User: The target is a PilZ domain-containing protein from Geobacteraceae, and the binder is a nanobody.
Target sequence: MYKEKRNFARLALHAKANIHVDDEMVEAEVENLSMKGVFVTSARKMEIEDKVSVTIYHTLTPQILCDLKAKVVRVTDRGMGLQFEKTLLD
Starting nanobody, numbered straight along the chain: QVQLVESGGGLVQVGGSLRLSCVVSGSDFSGLFIGWYRQAPGKRREMVADILPTGNTFYAGSVKGRFTISRDNAKKTSYLQMNNVKPEDTGVYYCRLTGGPSYWGQGTQVTVSS

In silico complex, binder last:
């Protein structure tokens, strides 16, 4: 039951992300998306604590899903985890 | 197929202005991302500006306040207005279409002279 709600969120994974930081734009594939953050797969990685602008869009019906500020909180060999700064406005 | 053609490059004096254009054909331009990049001699290609389908814009720190990116969806065209140009703005300027498959133009040379 809870697992199926997470599966619904994963069904939106026909999504990509444009990530802007300083003088760079990185295109990445969205792997996991939640209310607090996103994990993207990308060969190009940034550094932990980098602040970025993230635009997530659906590729099949080009539609922006969200356009948020975020911070890099994890870097792996496959990609990176971004934490949305939306909660900082509370 | 998809083609991107830059124009408007040339020689410009320090402190002057120049407007670059990028005309896109063979795609549905309006839902896609348009960016401008440049490559100076001996340097890596770097992002200059990017404009989303929503109209939101992003600029490299070195050009912020001097350059303005815009788009005209009816003409499938992006513009890069370059004001108060500096010697470090010299390079080949490329437009790039993303949001689907990535496409590049062939580039237009900008040379800033004193």
């Amino acid at each position: 039951m809870y697992k199926e709600k997470r599966n619904f969120a994963r069904l939106a994974l026909h999504a990509k992300a444009n990530i802007h930081v300083d003088d760079e734009m990185v295109e990445a594939e969205v792997e996991n998306l939640s209310m607090k953050g996103v994990f993207v797969t990308s060969a190009r990685k940034m550094e932990i604590e980098d602040k970025v602008s993230v635009t997530i869009y659906h590729t099949l019906t080009p539609q922006i899903l969200c356009d948020l500020k975020a911070k890099v909180v994890r870097v792996t060999d496959r990609g990176m985890g971004l934490q949305f700064e939306k909660t900082l406005l509370d | 197929q998809v083609q991107l053609v830059e124009s408007g490059g040339g020689l410009v004096q320090v402190g002057g202005s120049l407007r670059l254009s990028c005309v896109v054909s063979g795609s549905d331009f309006s839902g896609l991302f348009i960016g401008w990049y440049r490559q100076a001699p001996g340097k890596r290609r770097e992002m200059v500006a990017d404009i989303l389908p929503t109209g939101n814009t992003f600029y490299a720190g070195s050009v912020k306040g001097r350059f303005t990116i815009s788009r005209d969806n009816a003409k499938k065209t992006s513009y890069l207005q370059m004001n108060n140009v500096k010697p470090e703005d010299t390079g080949v300027y490329y437009c790039r279409l993303t949001g689907g498959p990535s496409y590049w133009g062939q580039g237009t040379q900008v040379t800033v002279s004193s």
Every structure and every outcome discussed here comes from computation; nothing was measured in a lab. The first design makes two changes: L52->M in CDR2 and R96->K in CDR3. How does it fare?

Model: The pair is predicted to be very harmful, so the starting nanobody stays the current lead. In that lead, L52 lies against the target's T55, and R96 comes lightly near the target's M25. With both changes, the model settles on no reliable placement, so there are no new contacts to read. Both swaps are conservative, greasy for greasy and positive for positive, and the contacts don't explain so large a drop.

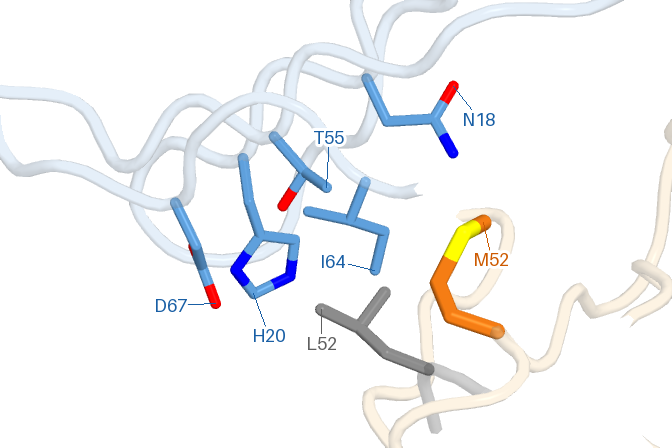
L52->M beside the target's N18, H20, T55, I64 and D67, with the old side chain gray, the new one orange and the target's residues blue. These views use one predicted model apiece and draw its polar contacts as dashes; the discussion ignores those that don't recur across predictions.

User: Next, F33->I in CDR1 together with G99->R in CDR3. What happens?

Model: This design is predicted to be harmless, about level with the current lead, and it isn't carried forward. F33 rests on the target's N18, T55 and Y57. I33 keeps Y57, adds I64 and gives up the other two. R99 makes slight contact with the target's T59 and P62, where G99 was lightly near E27 and Y57. Around them, the binder's L52 gains D67 and T98 gains Y57, while M47 loses D23. One inference is that isoleucine, though smaller and not aromatic, is still greasy enough to hold part of this surface.

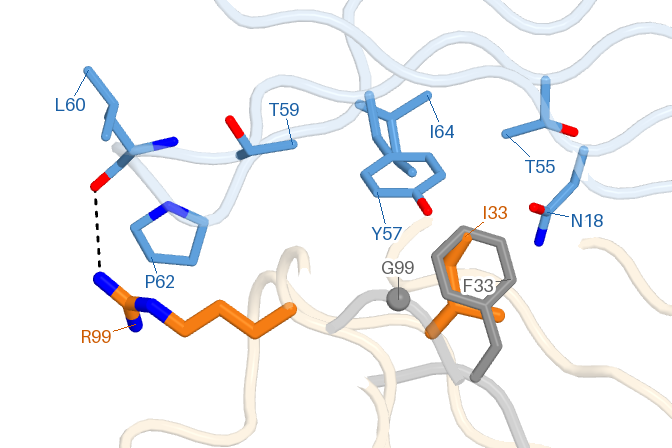
F33->I and G99->R near the target's N18, T55, Y57, T59, L60, P62 and I64.

User: Then three changes at once: D28->T and G31->E in CDR1, and G100->P in CDR3?

Model: Together they are predicted to be harmful, and the lead is unchanged. Beforehand, D28 and G100 have no lasting contact with the target, and G31 just grazes the target's P62. Afterwards the model can't place the binder with confidence. The contacts offer no explanation, and nothing here separates the three changes.

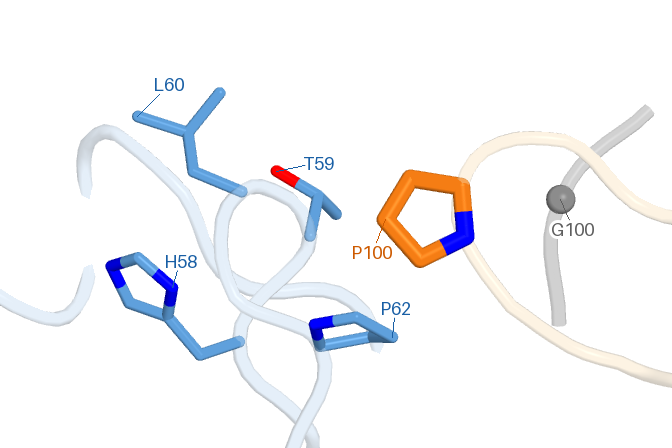
G100->P near the target's H58, T59, L60 and P62.

User: What about T98->R with S102->L, both in CDR3?

Model: That design is predicted to be harmful as well, so the starting nanobody still leads. T98 sits lightly among the target's N18, M25 and E27, while S102 has no steady contact. The arginine might have been expected to like the negative charge of E27, yet no trustworthy placement emerges. Perhaps the long side chain is simply too big for a spot that threonine fills, though S102->L could share the blame.

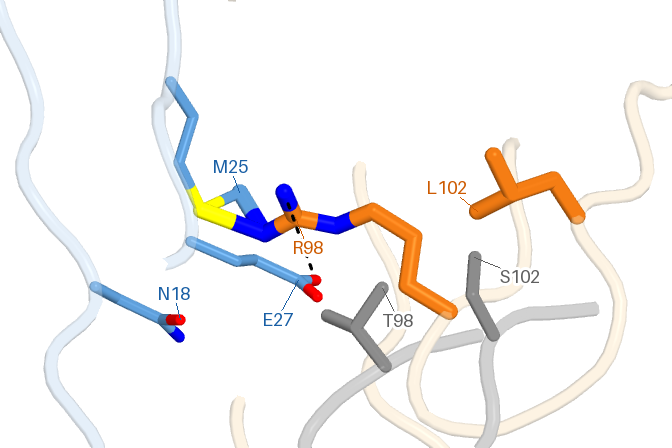
T98->R and S102->L near the target's N18, M25 and E27.

User: And Y59->R in CDR2 with S102->D in CDR3?

Model: The prediction is again harmful, with no change of lead. Y59 has a glancing contact with the target's D22, and S102 has none that lasts. A positive arginine near an acidic D22 sounds attractive on paper, but the modelled pose is unreliable, and the contacts leave the result unexplained.

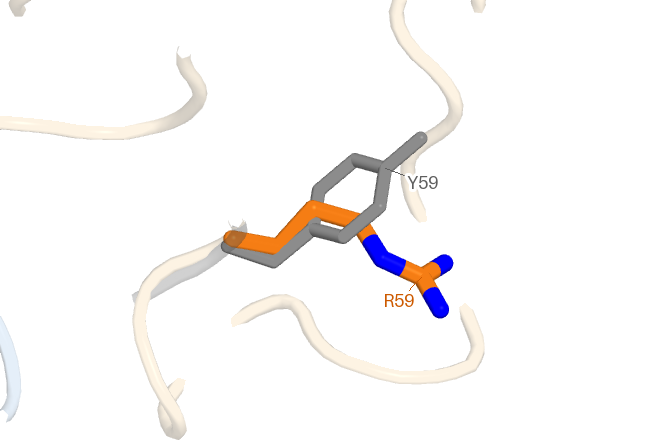
Y59->R laid onto the earlier design's pose, with no target residue close enough to be drawn.

User: Now F29->V in CDR1 and N56->R in CDR2. How do they do?

Model: This pair is predicted to be very helpful and becomes the current lead, so V29 and R56 are carried forward. Position 29 has no steady contact before or after. N56 hydrogen-bonds to the target's D67; R56 instead forms a salt bridge with D67, lies against it, and hydrogen-bonds to S53. The binder's T98 also gains a hydrogen bond to the target's N18. A positive side chain facing an acid is a likely reason for the gain, though F29->V was never tested apart from it.

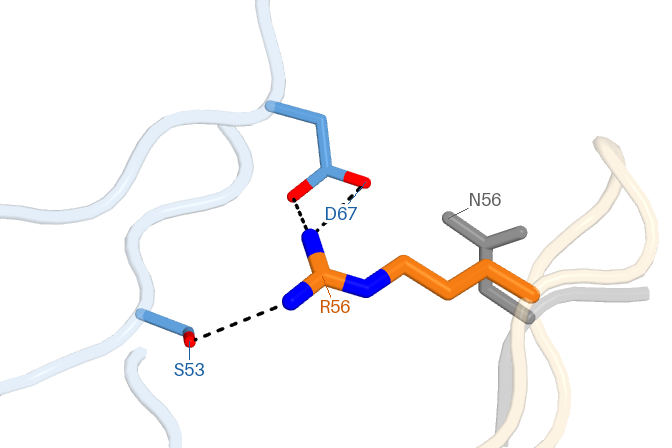
N56->R beside the target's S53 and D67.

User: On that lead, T57->A in CDR2 with G100->P in CDR3?

Model: The combination is predicted to be very harmful, so it is dropped. Position 57 has no steady contact either way. G100 only brushes the target's Y57, whereas P100 nestles against K16 and T59. Elsewhere, M47 lets go of the target's D23, and T98 loses its hydrogen bond to N18. The new proline contacts may not repay those losses.

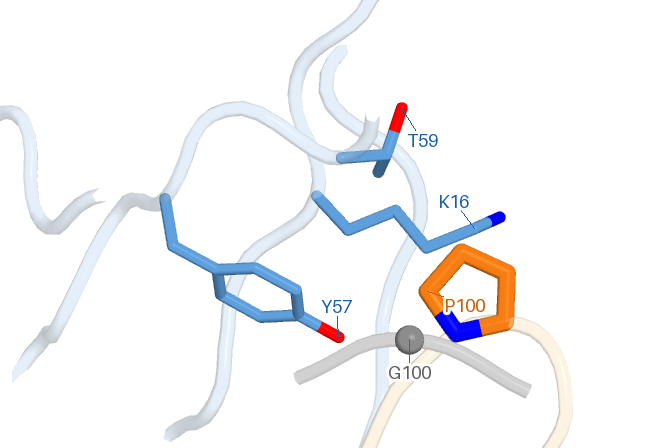
G100->P near the target's K16, Y57 and T59.

User: The same G100->P, now with D28->T in CDR1?

Model: It is predicted to be harmful, and the lead holds. T28, like D28, has no lasting contact with the target. P100 gains T59, but the same two contacts vanish: M47 with D23, and T98's hydrogen bond to N18. Losing that polar link is again a plausible cause.

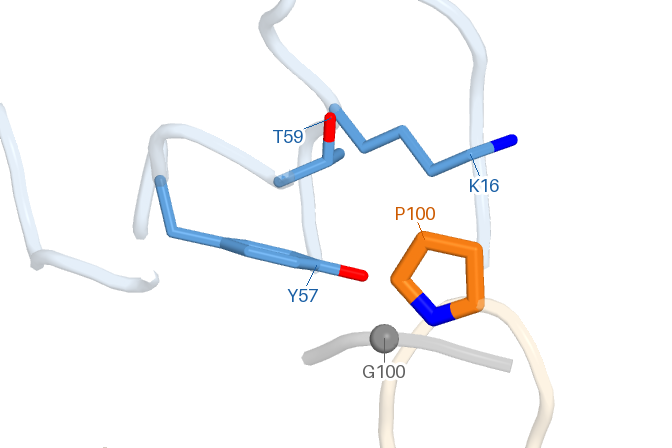
G100->P, from the design that also carries D28->T, near the target's K16, Y57 and T59.

User: And G100->P beside G99->S, its neighbor in CDR3?

Model: Harmful, by the same predictions, and not kept. G99 lightly touches the target's N18, Y57, T59 and P62; S99 retains just a faint contact with Y57. P100 now rests on K16, Y57 and T59, the broadest contact it has made so far. Even so, M47 loses D23 and T98 loses its hydrogen bond to N18, which fits the idea that added surface at position 100 doesn't make up for a disturbed neighbor.

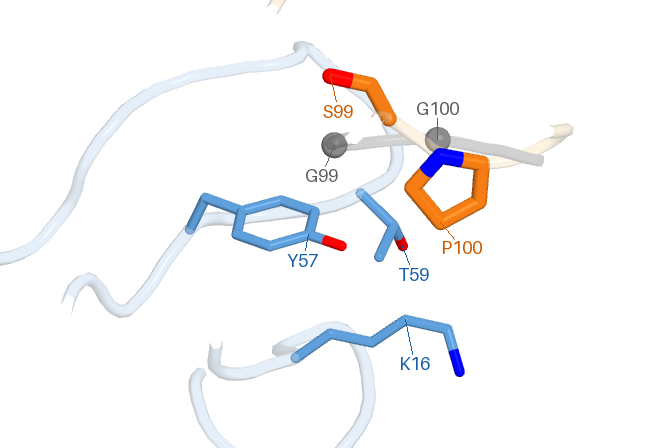
G100->P and G99->S near the target's K16, Y57 and T59.

User: What do F58->N in CDR2 and T98->Y in CDR3 do?

Model: They are predicted to be very harmful together, and the lead stays put. F58 covers the target's H20 and S53, and T98 hydrogen-bonds to N18 while lying against E27. No dependable placement results from the changes. Asparagine is smaller and polar, so it probably can't replace the greasy cover of F58, but tyrosine at 98 is just as open to suspicion.

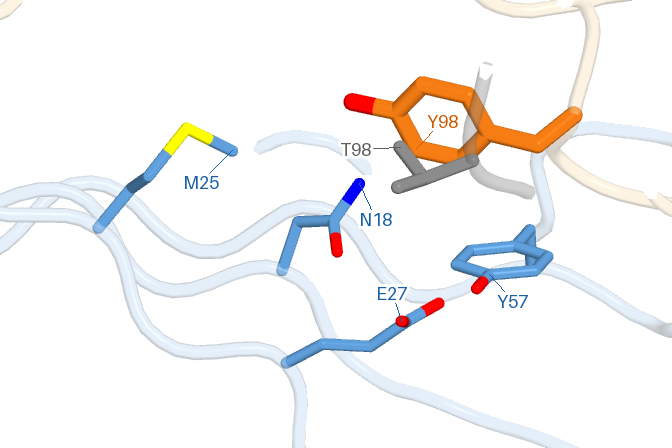
T98->Y near the target's N18, M25, E27 and Y57.

User: F33->I returns, this time with S102->T in CDR3. The outcome?

Model: Here the prediction is very harmful, and the change is not adopted. F33 spans the target's N18, T55 and Y57, while I33 reaches I64 alone. S102 loses a faint contact with E27. The whole binder shifts: the backbones of G61 and G99 hydrogen-bond to the backbones of the target's D23 and Q63, and T98 moves onto Y57, but M47 and A60 leave D23 and D50 no longer lies against H20. The smaller, non-aromatic side chain may anchor this region less firmly, though the earlier harmless result with F33->I keeps that uncertain.

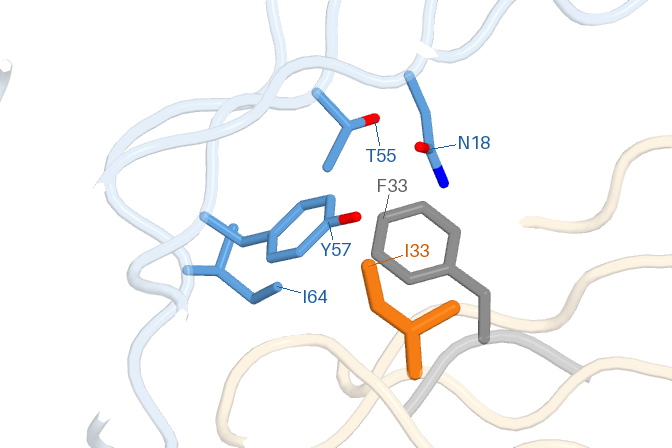
F33->I near the target's N18, T55, Y57 and I64.

User: Next, P53->I in CDR2 and T98->V in CDR3?

Model: This one is predicted to be harmful, leaving the lead in place. P53 lies against the target's I64, which I53 barely reaches. V98 gives up both the hydrogen bond to N18 and the contact with E27, resting on Y57 instead. The binder's L32 gains Y57 and Q63, while M47 loses D23. Valine is close to threonine in size but has no polar group, so the lost hydrogen bond is a reasonable suspect.

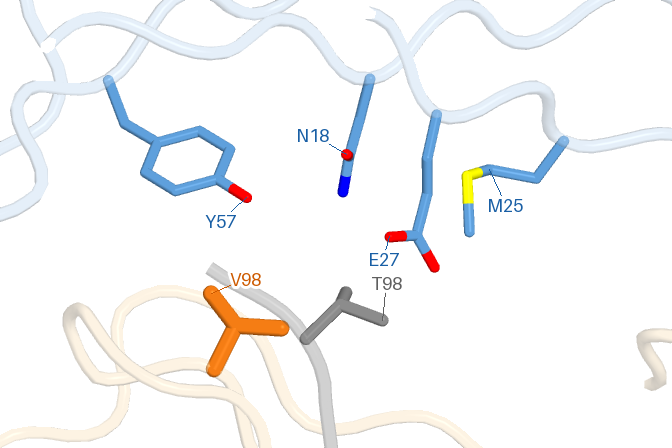
T98->V near the target's N18, M25, E27 and Y57.

User: And L52->P in CDR2 with T98->S in CDR3?

Model: Very harmful, the predictions say, so neither change is kept. L52 rests on the target's T55 and I64; P52 has no more than a slight contact with H20. S98 is still polar, but it loses the hydrogen bond to N18 and hovers loosely near N18, M25 and E27. The loss of greasy contact at 52 probably matters, though the two effects can't be separated.

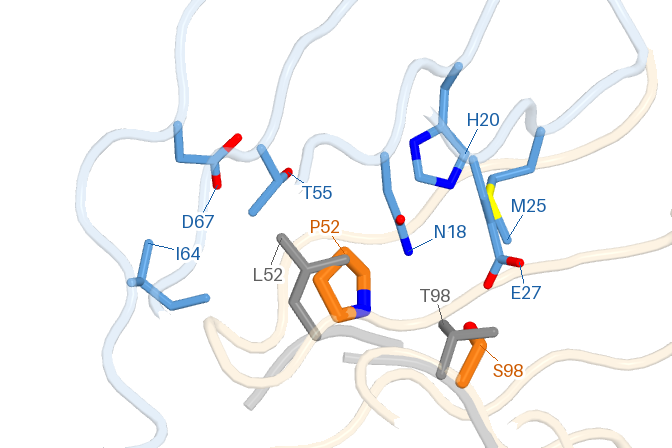
T98->S and L52->P near the target's N18, H20, M25, E27, T55, I64 and D67.

User: Three changes again: P53->I in CDR2, with G100->P and P101->D in CDR3?

Model: The trio is predicted to be helpful and becomes the current lead, carrying I53, P100 and D101 forward. I53 barely meets the target's I64, but L32 gains Y57 and Q63. P100 settles on T59 and P62, and D101 has no steady contact. R56 no longer lies against D67, though its salt bridge remains. Unlike the earlier designs with P100, this one keeps T98's hydrogen bond to N18, which may be why the proline is tolerated here.

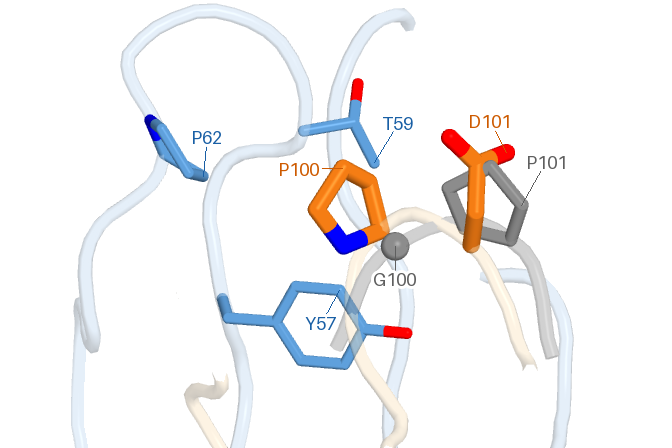
G100->P and P101->D near the target's Y57, T59 and P62.

User: From there, F33->Q in CDR1, I53->F in CDR2 and T98->R in CDR3?

Model: All three together are predicted to be very harmful, and the lead is unchanged. F33 now covers the target's N18, H20, T55 and Y57, I53 grazes I64, and T98 hydrogen-bonds to N18. The changed binder has no reliable placement. Polar glutamine is likely a poor stand-in for an aromatic ring on this surface, but the other two changes may contribute.

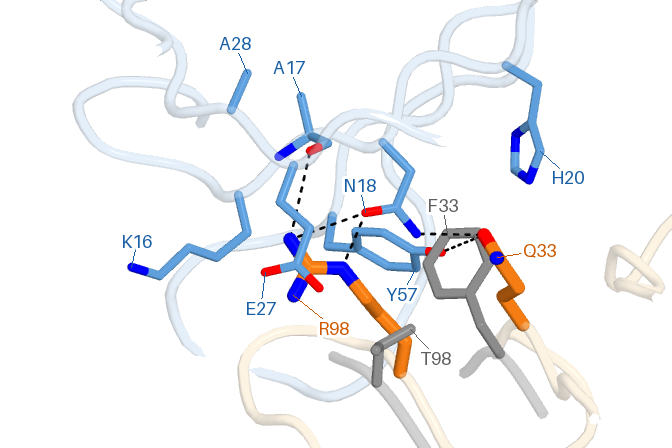
T98->R and F33->Q near the target's K16, A17, N18, H20, E27, A28 and Y57.

User: And S30->D in CDR1 with T57->A in CDR2?

Model: This pair is predicted to be helpful, so D30 and A57 join the lead. S30 only skims the target's P62, and D30 has no steady contact; position 57 has none before or after. The one listed gain is indirect: R56 lies against the target's D67 again. That may help, but the contacts don't show how either change brings it about.

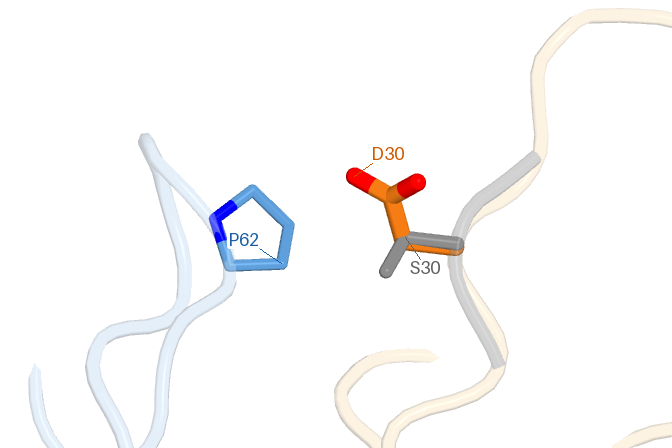
S30->D near the target's P62.

User: Which sequence is best overall?

Model: The last lead is, and it is predicted to be far better than the starting nanobody. It carries F29->V, S30->D, P53->I, N56->R, T57->A, G100->P and P101->D.
Final nanobody: QVQLVESGGGLVQVGGSLRLSCVVSGSDVDGLFIGWYRQAPGKRREMVADILITGRAFYAGSVKGRFTISRDNAKKTSYLQMNNVKPEDTGVYYCRLTGPDSYWGQGTQVTVSS

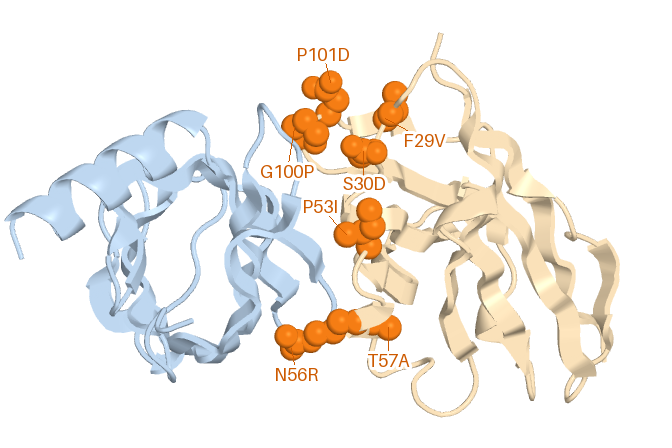
The whole final complex, with the target pale blue, the binder pale orange and the side chains that differ from the start shown as orange spheres.

User: So what does this target want from a binder?

Model: The predictions favor a greasy center with well-placed polar contacts around it. At 33, a large aromatic suits the target's N18, H20, T55, Y57 and I64; isoleucine is harmless in one pairing and very harmful in another, and glutamine appears only in a very harmful trio. Leucine at 52 and phenylalanine at 58 look worth keeping, since every design that changes them is predicted to be very harmful. L32, never changed, covers Y57, P62, Q63 and I64.

Around that center, arginine at 56 suits the acidic D67 and also reaches S53, although it arrived with F29->V. R96 pairs with E27 in the final model, and D50 hydrogen-bonds to H20. Threonine at 98 seems to need both its modest size and its polarity to meet N18: arginine, tyrosine, valine and serine all appear in harmful designs, though never alone. At the edge, M47, A60 and the backbone of G61 meet D23.

Avoid trading greasy contacts for polar ones at the center, and don't assume that a positive charge near any acid will help: the designs with T98->R and Y59->R are predicted to be harmful. Finally, judge changes in context. G100->P, P53->I and T57->A each appear in both harmful and helpful designs, so none is good or bad by itself on this evidence.